The target is large ribosomal subunit protein uL11c.

Target sequence: MGKKVLAVVKLALPAGKATPAPPVGPALGQYGVNLVMFTKEYNAKTADQIGLIIPAQITIYEDKSYSFILKTPPASVLLKRAAQIEKGSNNGTIVASITQEQLQQIALTKLPDLNTKDVKKAMSIISGTAANMGIQIL

Starting nanobody, numbered sequentially along the chain: QLQLVESGGGLVQAGGSMRLSCAASQNTFFYAMGWHRQAPGKQRELVAKIGIKIIRYADSVKGRFTISRDNTKNTVYLQMNSLKVEDTAVYYCAAHALFYDRSYWGQGTQVTVSS

In silico complex, binder last:
Amino acid sequence: MGKKVLAVVKLALPAGKATPAPPVGPALGQYGVNLVMFTKEYNAKTADQIGLIIPAQITIYEDKSYSFILKTPPASVLLKRAAQIEKGSNNGTIVASITQEQLQQIALTKLPDLNTKDVKKAMSIISGTAANMGIQIL
Amino acid sequence: QLQLVESGGGLVQAGGSMRLSCAASQNTFFYAMGWHRQAPGKQRELVAKIGIKIIRYADSVKGRFTISRDNTKNTVYLQMNSLKVEDTAVYYCAAHALFYDRSYWGQGTQVTVSS
């Protein structure tokens, strides 16, 4: 039997480095959530991904308990990491490349967060993002 | 399929040093790379893991072992110094997917530390 949901809060936090300071405090403090406990749990679950921003979706219940799930980084972040660049292009210029295998790995990673379960459709979506950033698919 | 091949194991005298290598068949950018070991009659245990920026070590090897990676060669290394007899084990390279529940393992390489 599930608890009644009071709110769902989405936060983009630095993996392994979340603190009770903003944005965590303002976002979760209004609901009486234990901020220190949340940040400890988040940091433990994201220790291997330090260096990335890992979104969390926090479900807060009427009894002030919570649960959360981790989301994957945005496709643009994964693409920049695979292509080993810090910034994409905003003018259509090719600034980097990735392989089809890297594209597939990104697509598989993003699949739970996309509207599709079809890997080919996911790869197409990610390819569009890559093109917009100046990342060529080889 | 990501394939991992360990090398560098063998026999070494206590107090000595040894370097293990793990070659990956493709880029490991979306994996936390690590070394695990299994001594006879014991469960496999984490030795060292290197994530995106953070390195973790088992308490029993801190200060003696160093993990590193060379992304241009798709290779992960384990430098083992001040080796002890209790470090004797089969050492396995592992790749743990950062964002989904999948791990890949090498075949293992034997490290034997003699007194």
């Amino acid at each position: 039997m599930g608890k009644k949901v009071l709110a769902v809060v989405k936060l983009a936090l630095p993996a392994g480095k979340a603190t009770p300071a903003p944005p965590v405090g303002p976002a979760l403090g209004q609901y009486g959530v234990n901020l220190v406990m949340f940040t400890k749990e988040y940091n433990a679950k994201t220790a291997d991904q330090i260096g990335l921003i890992i979104p969390a979706q926090i479900t807060i219940y009427e009894d002030k308990s919570y649960s959360f799930i981790l989301k994957t980084p945005p496709a643009s972040v994964l693409l920049k990491r695979a292509a080993q660049i810090e910034k994409g292009s905003n003018n259509g210029t090719i600034v980097a490349s990735i392989t089809q295998e890297q594209l597939q790995q990104i697509a598989l990673t993003k699949l739970p967060d996309l509207n599709t379960k079809d890997v080919k459709k996911a790869m197409s979506i990610i390819s569009g993002t890559a093109a917009n950033m100046g990342i060529q698919i080889l | 399929q990501l394939q991992l091949v360990e090398s560098g194991g063998g026999l070494v005298q206590a107090g000595g040093s040894m370097r293990l290598s793990c070659a990956a068949s493709q880029n490991t950018f979306f994996y936390a790379m690590g070394w695990h070991r299994q001594a006879p009659g014991k469960q496999r245990e984490l030795v060292a893991k290197i994530g995106i920026k953070i390195i973790r070590y088992a308490d029993s090897v801190k200060g003696r072992f160093t993990i590193s990676r060379d992304n241009t060669k798709n290779t992960v290394y384990l430098q083992m110094n001040s080796l002890k007899v209790e470090d004797t084990a089969v050492y396995y390279c592992a790749a743990h997917a950062l964002f989904y529940d999948r791990s890949y393992w090498g075949q293992g390489t034997q490290v034997t530390v003699s007194s």

All structures and outcomes come from comparing computed predictions, not from measurements.

## Variant 1: Y100Q

Our model suggests that Y100Q, in CDR3, enhances recognition of the target. The starting design has no reliable binding geometry, whereas this variant docks with Q100 grazing target helix residues L108 and T109. So light a contact suggests that removing the bulky ring matters more than adding the amide. The variant becomes the reference.

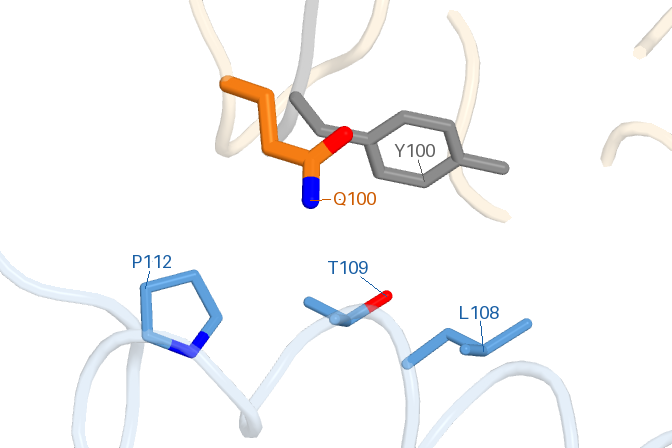
Y100Q beside target L108, T109 and P112, with the old side chain gray, the new one orange and target residues blue. Dashes in these pictures mark polar contacts in a single prediction; the text goes by what most predictions agree on, which may be fewer bonds.

## Variant 2: F99L

With F99L in CDR3, the binder is predicted to fall far short of the reference. F99 rests against target L52, T72, P73, L78 and T109, but the leucine variant cannot be placed reliably. This largely nonpolar patch appears to need the broad ring, so F99 stays.

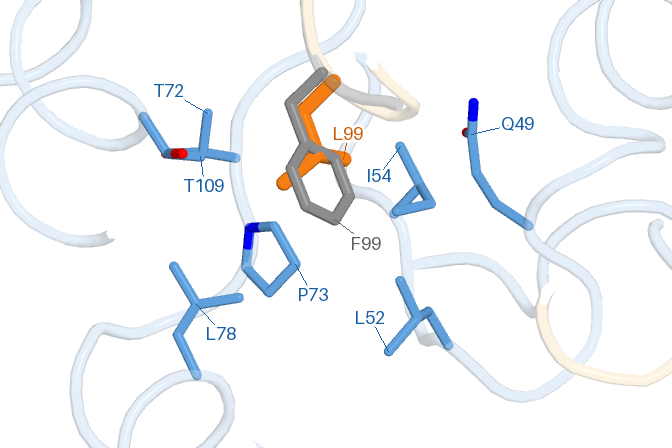
F99L among target L52, T72, P73, L78 and T109.

## Variant 3: Q26D, F30H, R56S

The modelled interface after Q26D and F30H in CDR1 and R56S in CDR2 is much less stable, and the reference stands. Previously, Q26 grazes target E101 and Q105, F30 packs against target L78, Q105 and I106, and R56 forms a salt bridge with target D48. No dependable pose remains. A polar ring beside nonpolar helix residues may contribute, but no mutation is isolated.

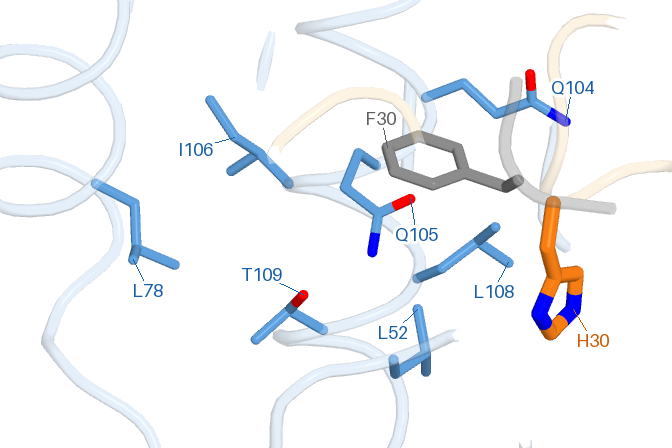
F30H near target L78, Q105 and I106.

## Variant 4: Q26I, N27S, I52S

The sequence containing Q26I and N27S in CDR1 and I52S in CDR2 is expected to bind about as tightly as the reference, and is not adopted. I26 meets target E101 and Q105 more fully. S27 trades one hydrogen bond to target Q105 for a backbone bond to E101. S52 keeps the main-chain bond with target D48 but loses contact with R81. Gains and losses may cancel.

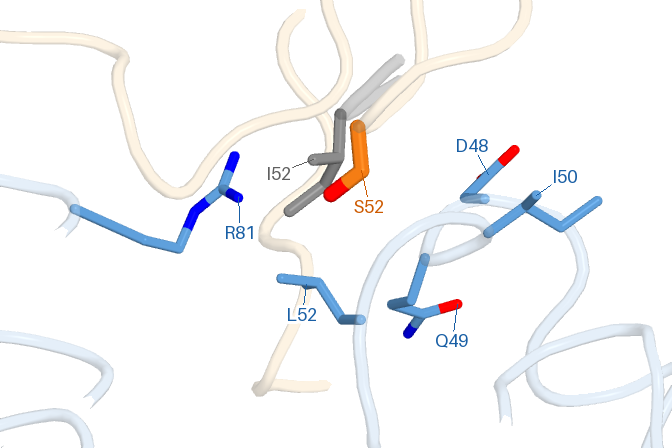
I52S beside target D48, Q49, L52 and R81.

## Variant 5: F30H, A32Q, L98N

For F30H and A32Q in CDR1 with L98N in CDR3, the prediction is sharply reduced binding. In the reference, which is kept, F30 contacts the target helices, A32 meets target D48, and L98 lies against target D48 and Q49. Making all three more polar leaves no credible docking, possibly through poorer packing.

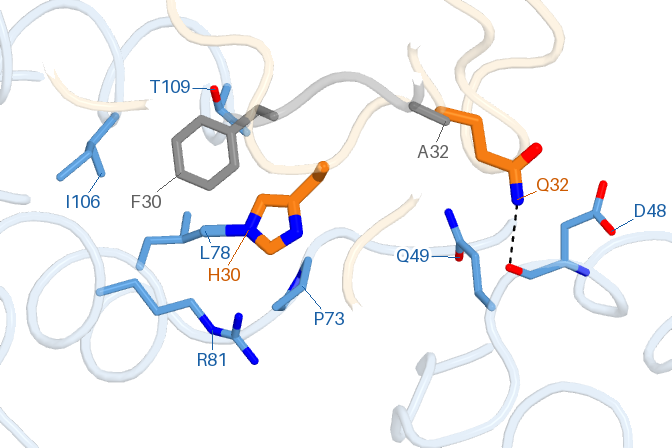
F30H and A32Q with target D48, Q49, L78 and I106.

## Variant 6: T28V, K53R, Q100F

Our model suggests that T28V, K53R and Q100F, one in each CDR, together greatly hinder recognition. T28 has no persistent contact, K53 rests on target G51, and Q100 skims target L108 and T109. The variant has no settled pose and is dropped. A ring at position 100 recalls the starting design, although the other mutations could also be responsible.

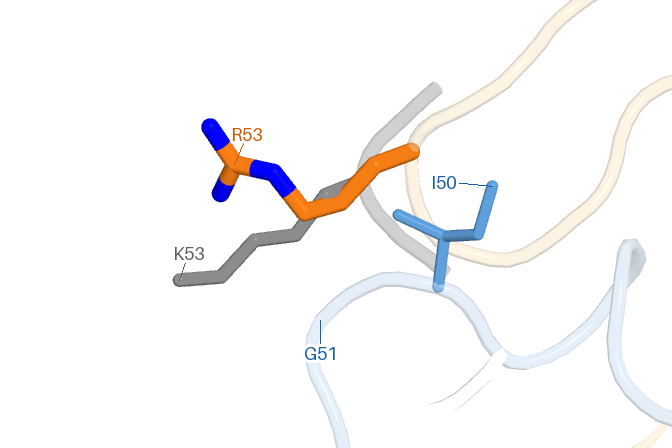
K53R beside target I50 and G51.

## Variant 7: S103E

With S103E in CDR3, the binder is predicted to roughly match the reference. Neither side chain steadily touches the target, which probably explains why the added charge is tolerated. S103 is retained.

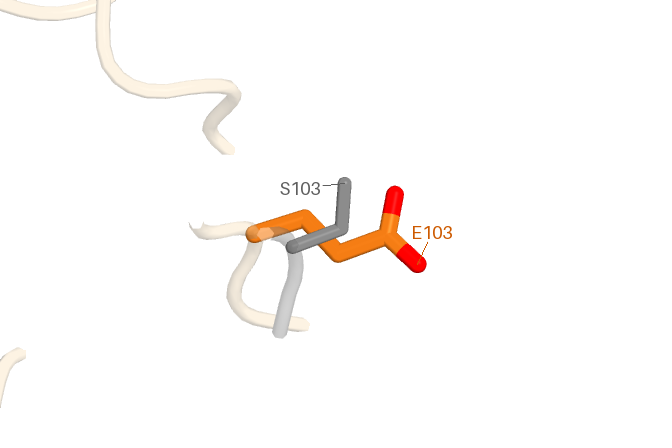
S103E, with no target residue close enough to draw.

## Variant 8: G51S, R56S, F99M

The computed interface after G51S and R56S in CDR2 and F99M in CDR3 is far less stable, and none is carried forward. Binder G51 and R56 originally meet target D48, while F99 covers the nonpolar patch. The variant no longer docks convincingly. Given variant 2, losing the ring could suffice, but the effects are not separated here.

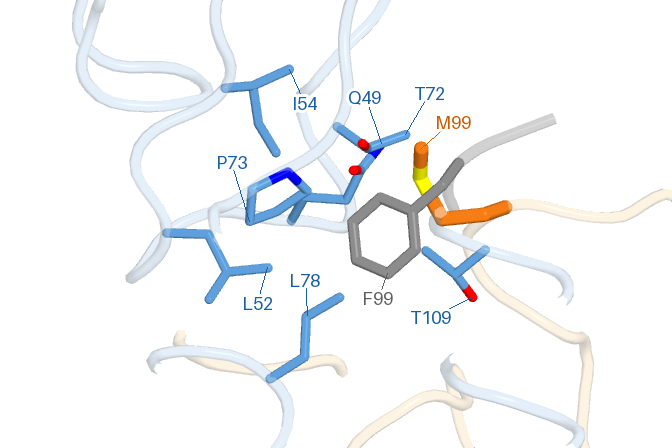
F99M among target L52, P73, L78 and T109.

## Variant 9: F30I

The sequence containing F30I, in CDR1, is expected to bind much more loosely and is set aside. Packing against target L78, Q105 and I106 gives way to an uncertain pose. Isoleucine is also hydrophobic, so its shorter, β-branched shape is the likely problem in this background.

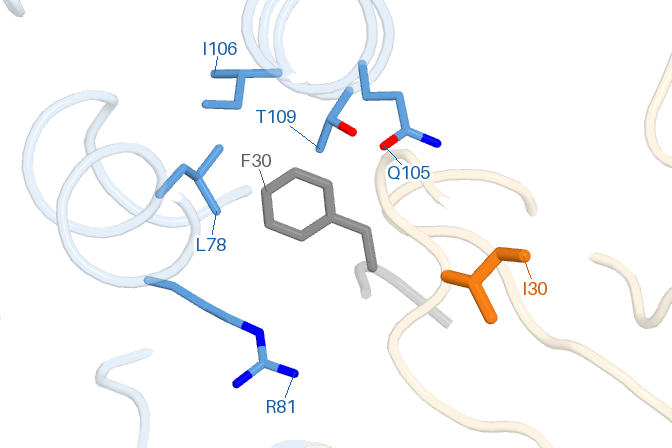
F30I laid onto the reference pose, near target L78, Q105 and I106.

## Variant 10: Q26I, I54V

For Q26I in CDR1 with I54V in CDR2, the prediction is essentially unchanged binding. I26 packs against target E101, which glutamine only brushes, and V54 preserves the contact with target I50. Both positions seem tolerant of these aliphatic replacements, and the reference stands.

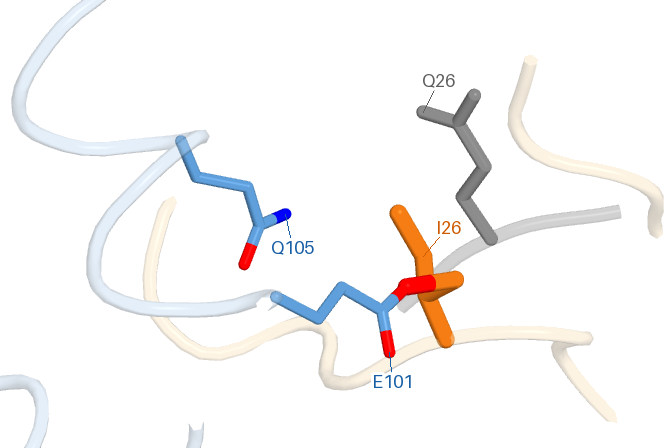
Q26I beside target E101 and Q105.

## Variant 11: F29S, G51A, R56Q

Our model suggests that F29S in CDR1, with G51A and R56Q in CDR2, enhances recognition. Position 29 exchanges packing against target A82 for a backbone hydrogen bond to R81. The A51 methyl group rests on target D48, which glycine scarcely reaches, and binder N27 gains contact with target Q102. Q56 loses the salt bridge to target D48, so that pairing appears dispensable. All three mutations enter the new reference.

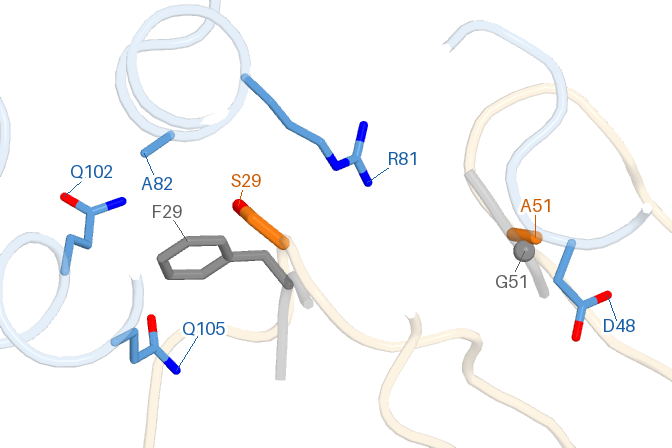
F29S and G51A with target D48, R81, A82 and Q102.

## Variant 12: S29L, F30L, A51G

With S29L and F30L in CDR1 and A51G in CDR2, the binder is predicted to greatly underperform the reference, which is kept. L29 adds packing against target R81 and Q84, and binder Y31 and I52 gain hydrogen bonds to target Q105 and D48, respectively. However, L30 loses target L78, and binder G51 only grazes D48. These losses may outweigh the gains, though no single cause is established.

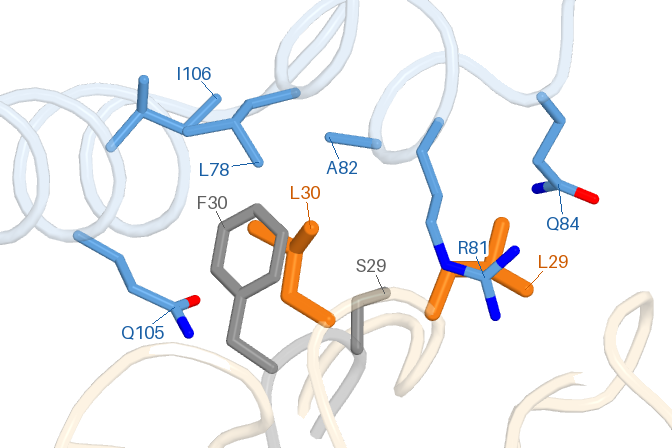
S29L and F30L near target L78, R81, Q84 and I106.

## Variant 13: S29F

The modelled interface after S29F, in CDR1, is less stable, so the reference is unchanged. F29 keeps the backbone bond to target R81 and adds packing against A82 and Q84, while binder F99 gains target I54. Binder N27, however, loses target Q102. Serine is preferred in this background, for reasons the contacts do not fully explain.

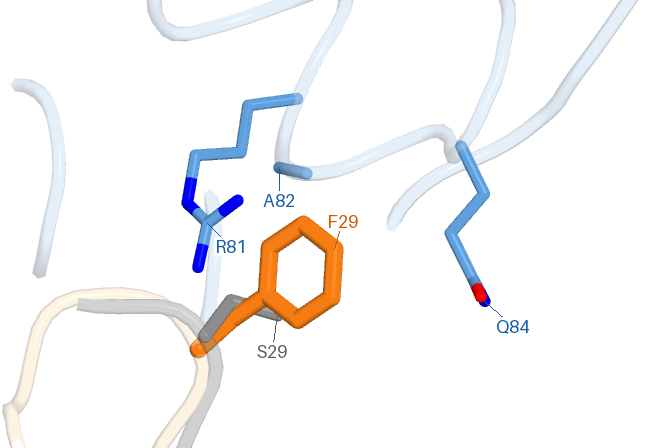
S29F beside target R81, A82 and Q84.

## Variant 14: S29F, F30L

The sequence containing S29F and F30L, both in CDR1, is expected to bind more tightly and becomes the reference. F29 keeps its backbone bond and now lies across target R81, A82, Q102, Q105 and I106, much of the surface F30 covered, while L30 touches only Q105. Binder N27 gains a backbone bond to target E101, and F99 reaches target I54. Only F30L distinguishes this from variant 13, suggesting that the smaller neighbour lets F29 settle against the helices.

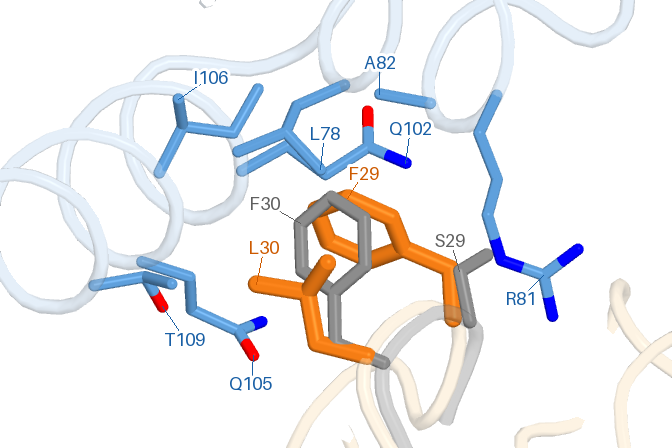
S29F and F30L with target R81, A82, Q102, Q105 and I106.

## Variant 15: I54M, F99V

For I54M in CDR2 with F99V in CDR3, the prediction is reduced binding, and neither is kept. Binder residue 54 shifts from target I50 to D48. V99 touches target T72, P73 and T109 but loses Q49, L52, I54 and L78. Valine is probably too short to span the patch, although I54M may also contribute.

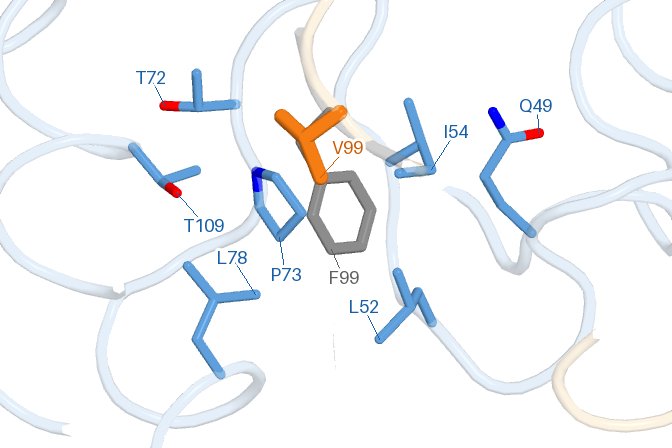
F99V among target L52, I54, P73, L78 and T109.

## Variant 16: L98D, F99P

Our model suggests that L98D and F99P, in CDR3, severely hinder recognition, and the reference stands. L98 originally packs against target D48 and Q49, with a backbone bond to Q49, and F99 fills the adjacent patch. No trustworthy pose survives. Aspartate may repel target D48, while proline removes the aromatic ring and constrains the loop.

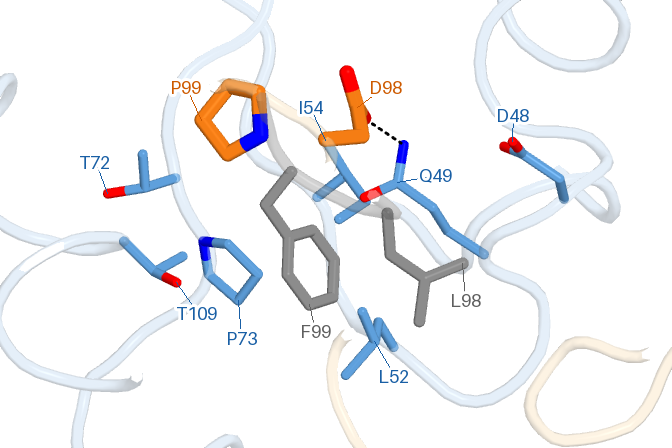
L98D and F99P near target D48, Q49, L52 and P73.

## Final design and target preferences

The best design is variant 14: QLQLVESGGGLVQAGGSMRLSCAASQNTFLYAMGWHRQAPGKQRELVAKIAIKIIQYADSVKGRFTISRDNTKNTVYLQMNSLKVEDTAVYYCAAHALFQDRSYWGQGTQVTVSS

It differs from the start by F30L, G51A, R56Q and Y100Q and ranks far above it, with moderate confidence in its predicted interface.

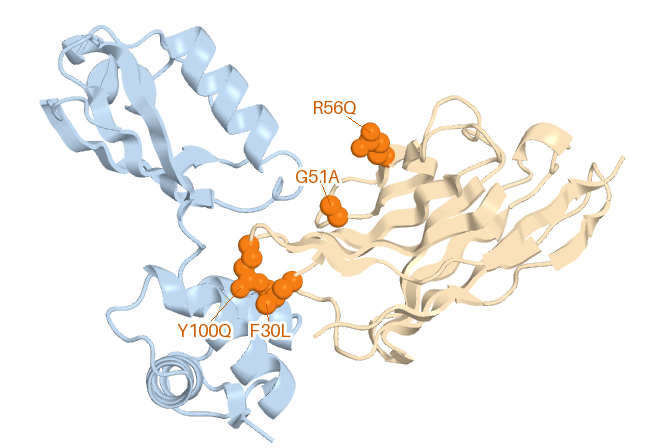
The final complex, with the target pale blue, the binder pale orange and side chains that differ from the start as orange spheres.

The predictions favor two aromatic anchors on the binder. One is F99, covering the patch around target L52, P73 and L78. The other is a CDR1 phenylalanine against the helices bearing target R81 and I106, best supplied by F29 with leucine at position 30.

Along the target loop from D48 to L52, they favor small side chains at binder A32 and A51 and aliphatic ones at I52, I54 and L98, with binder K49 providing a salt bridge to D48. None of these is tested alone. Glutamine is preferred to tyrosine at binder position 100, and position 56 needs no positive charge.

The predictions argue against replacing F99, even with another hydrophobic residue, and against leaving both positions 29 and 30 without phenylalanine. They also disfavor isoleucine at 30 and, less certainly, polar replacements at 30, 32 or 98.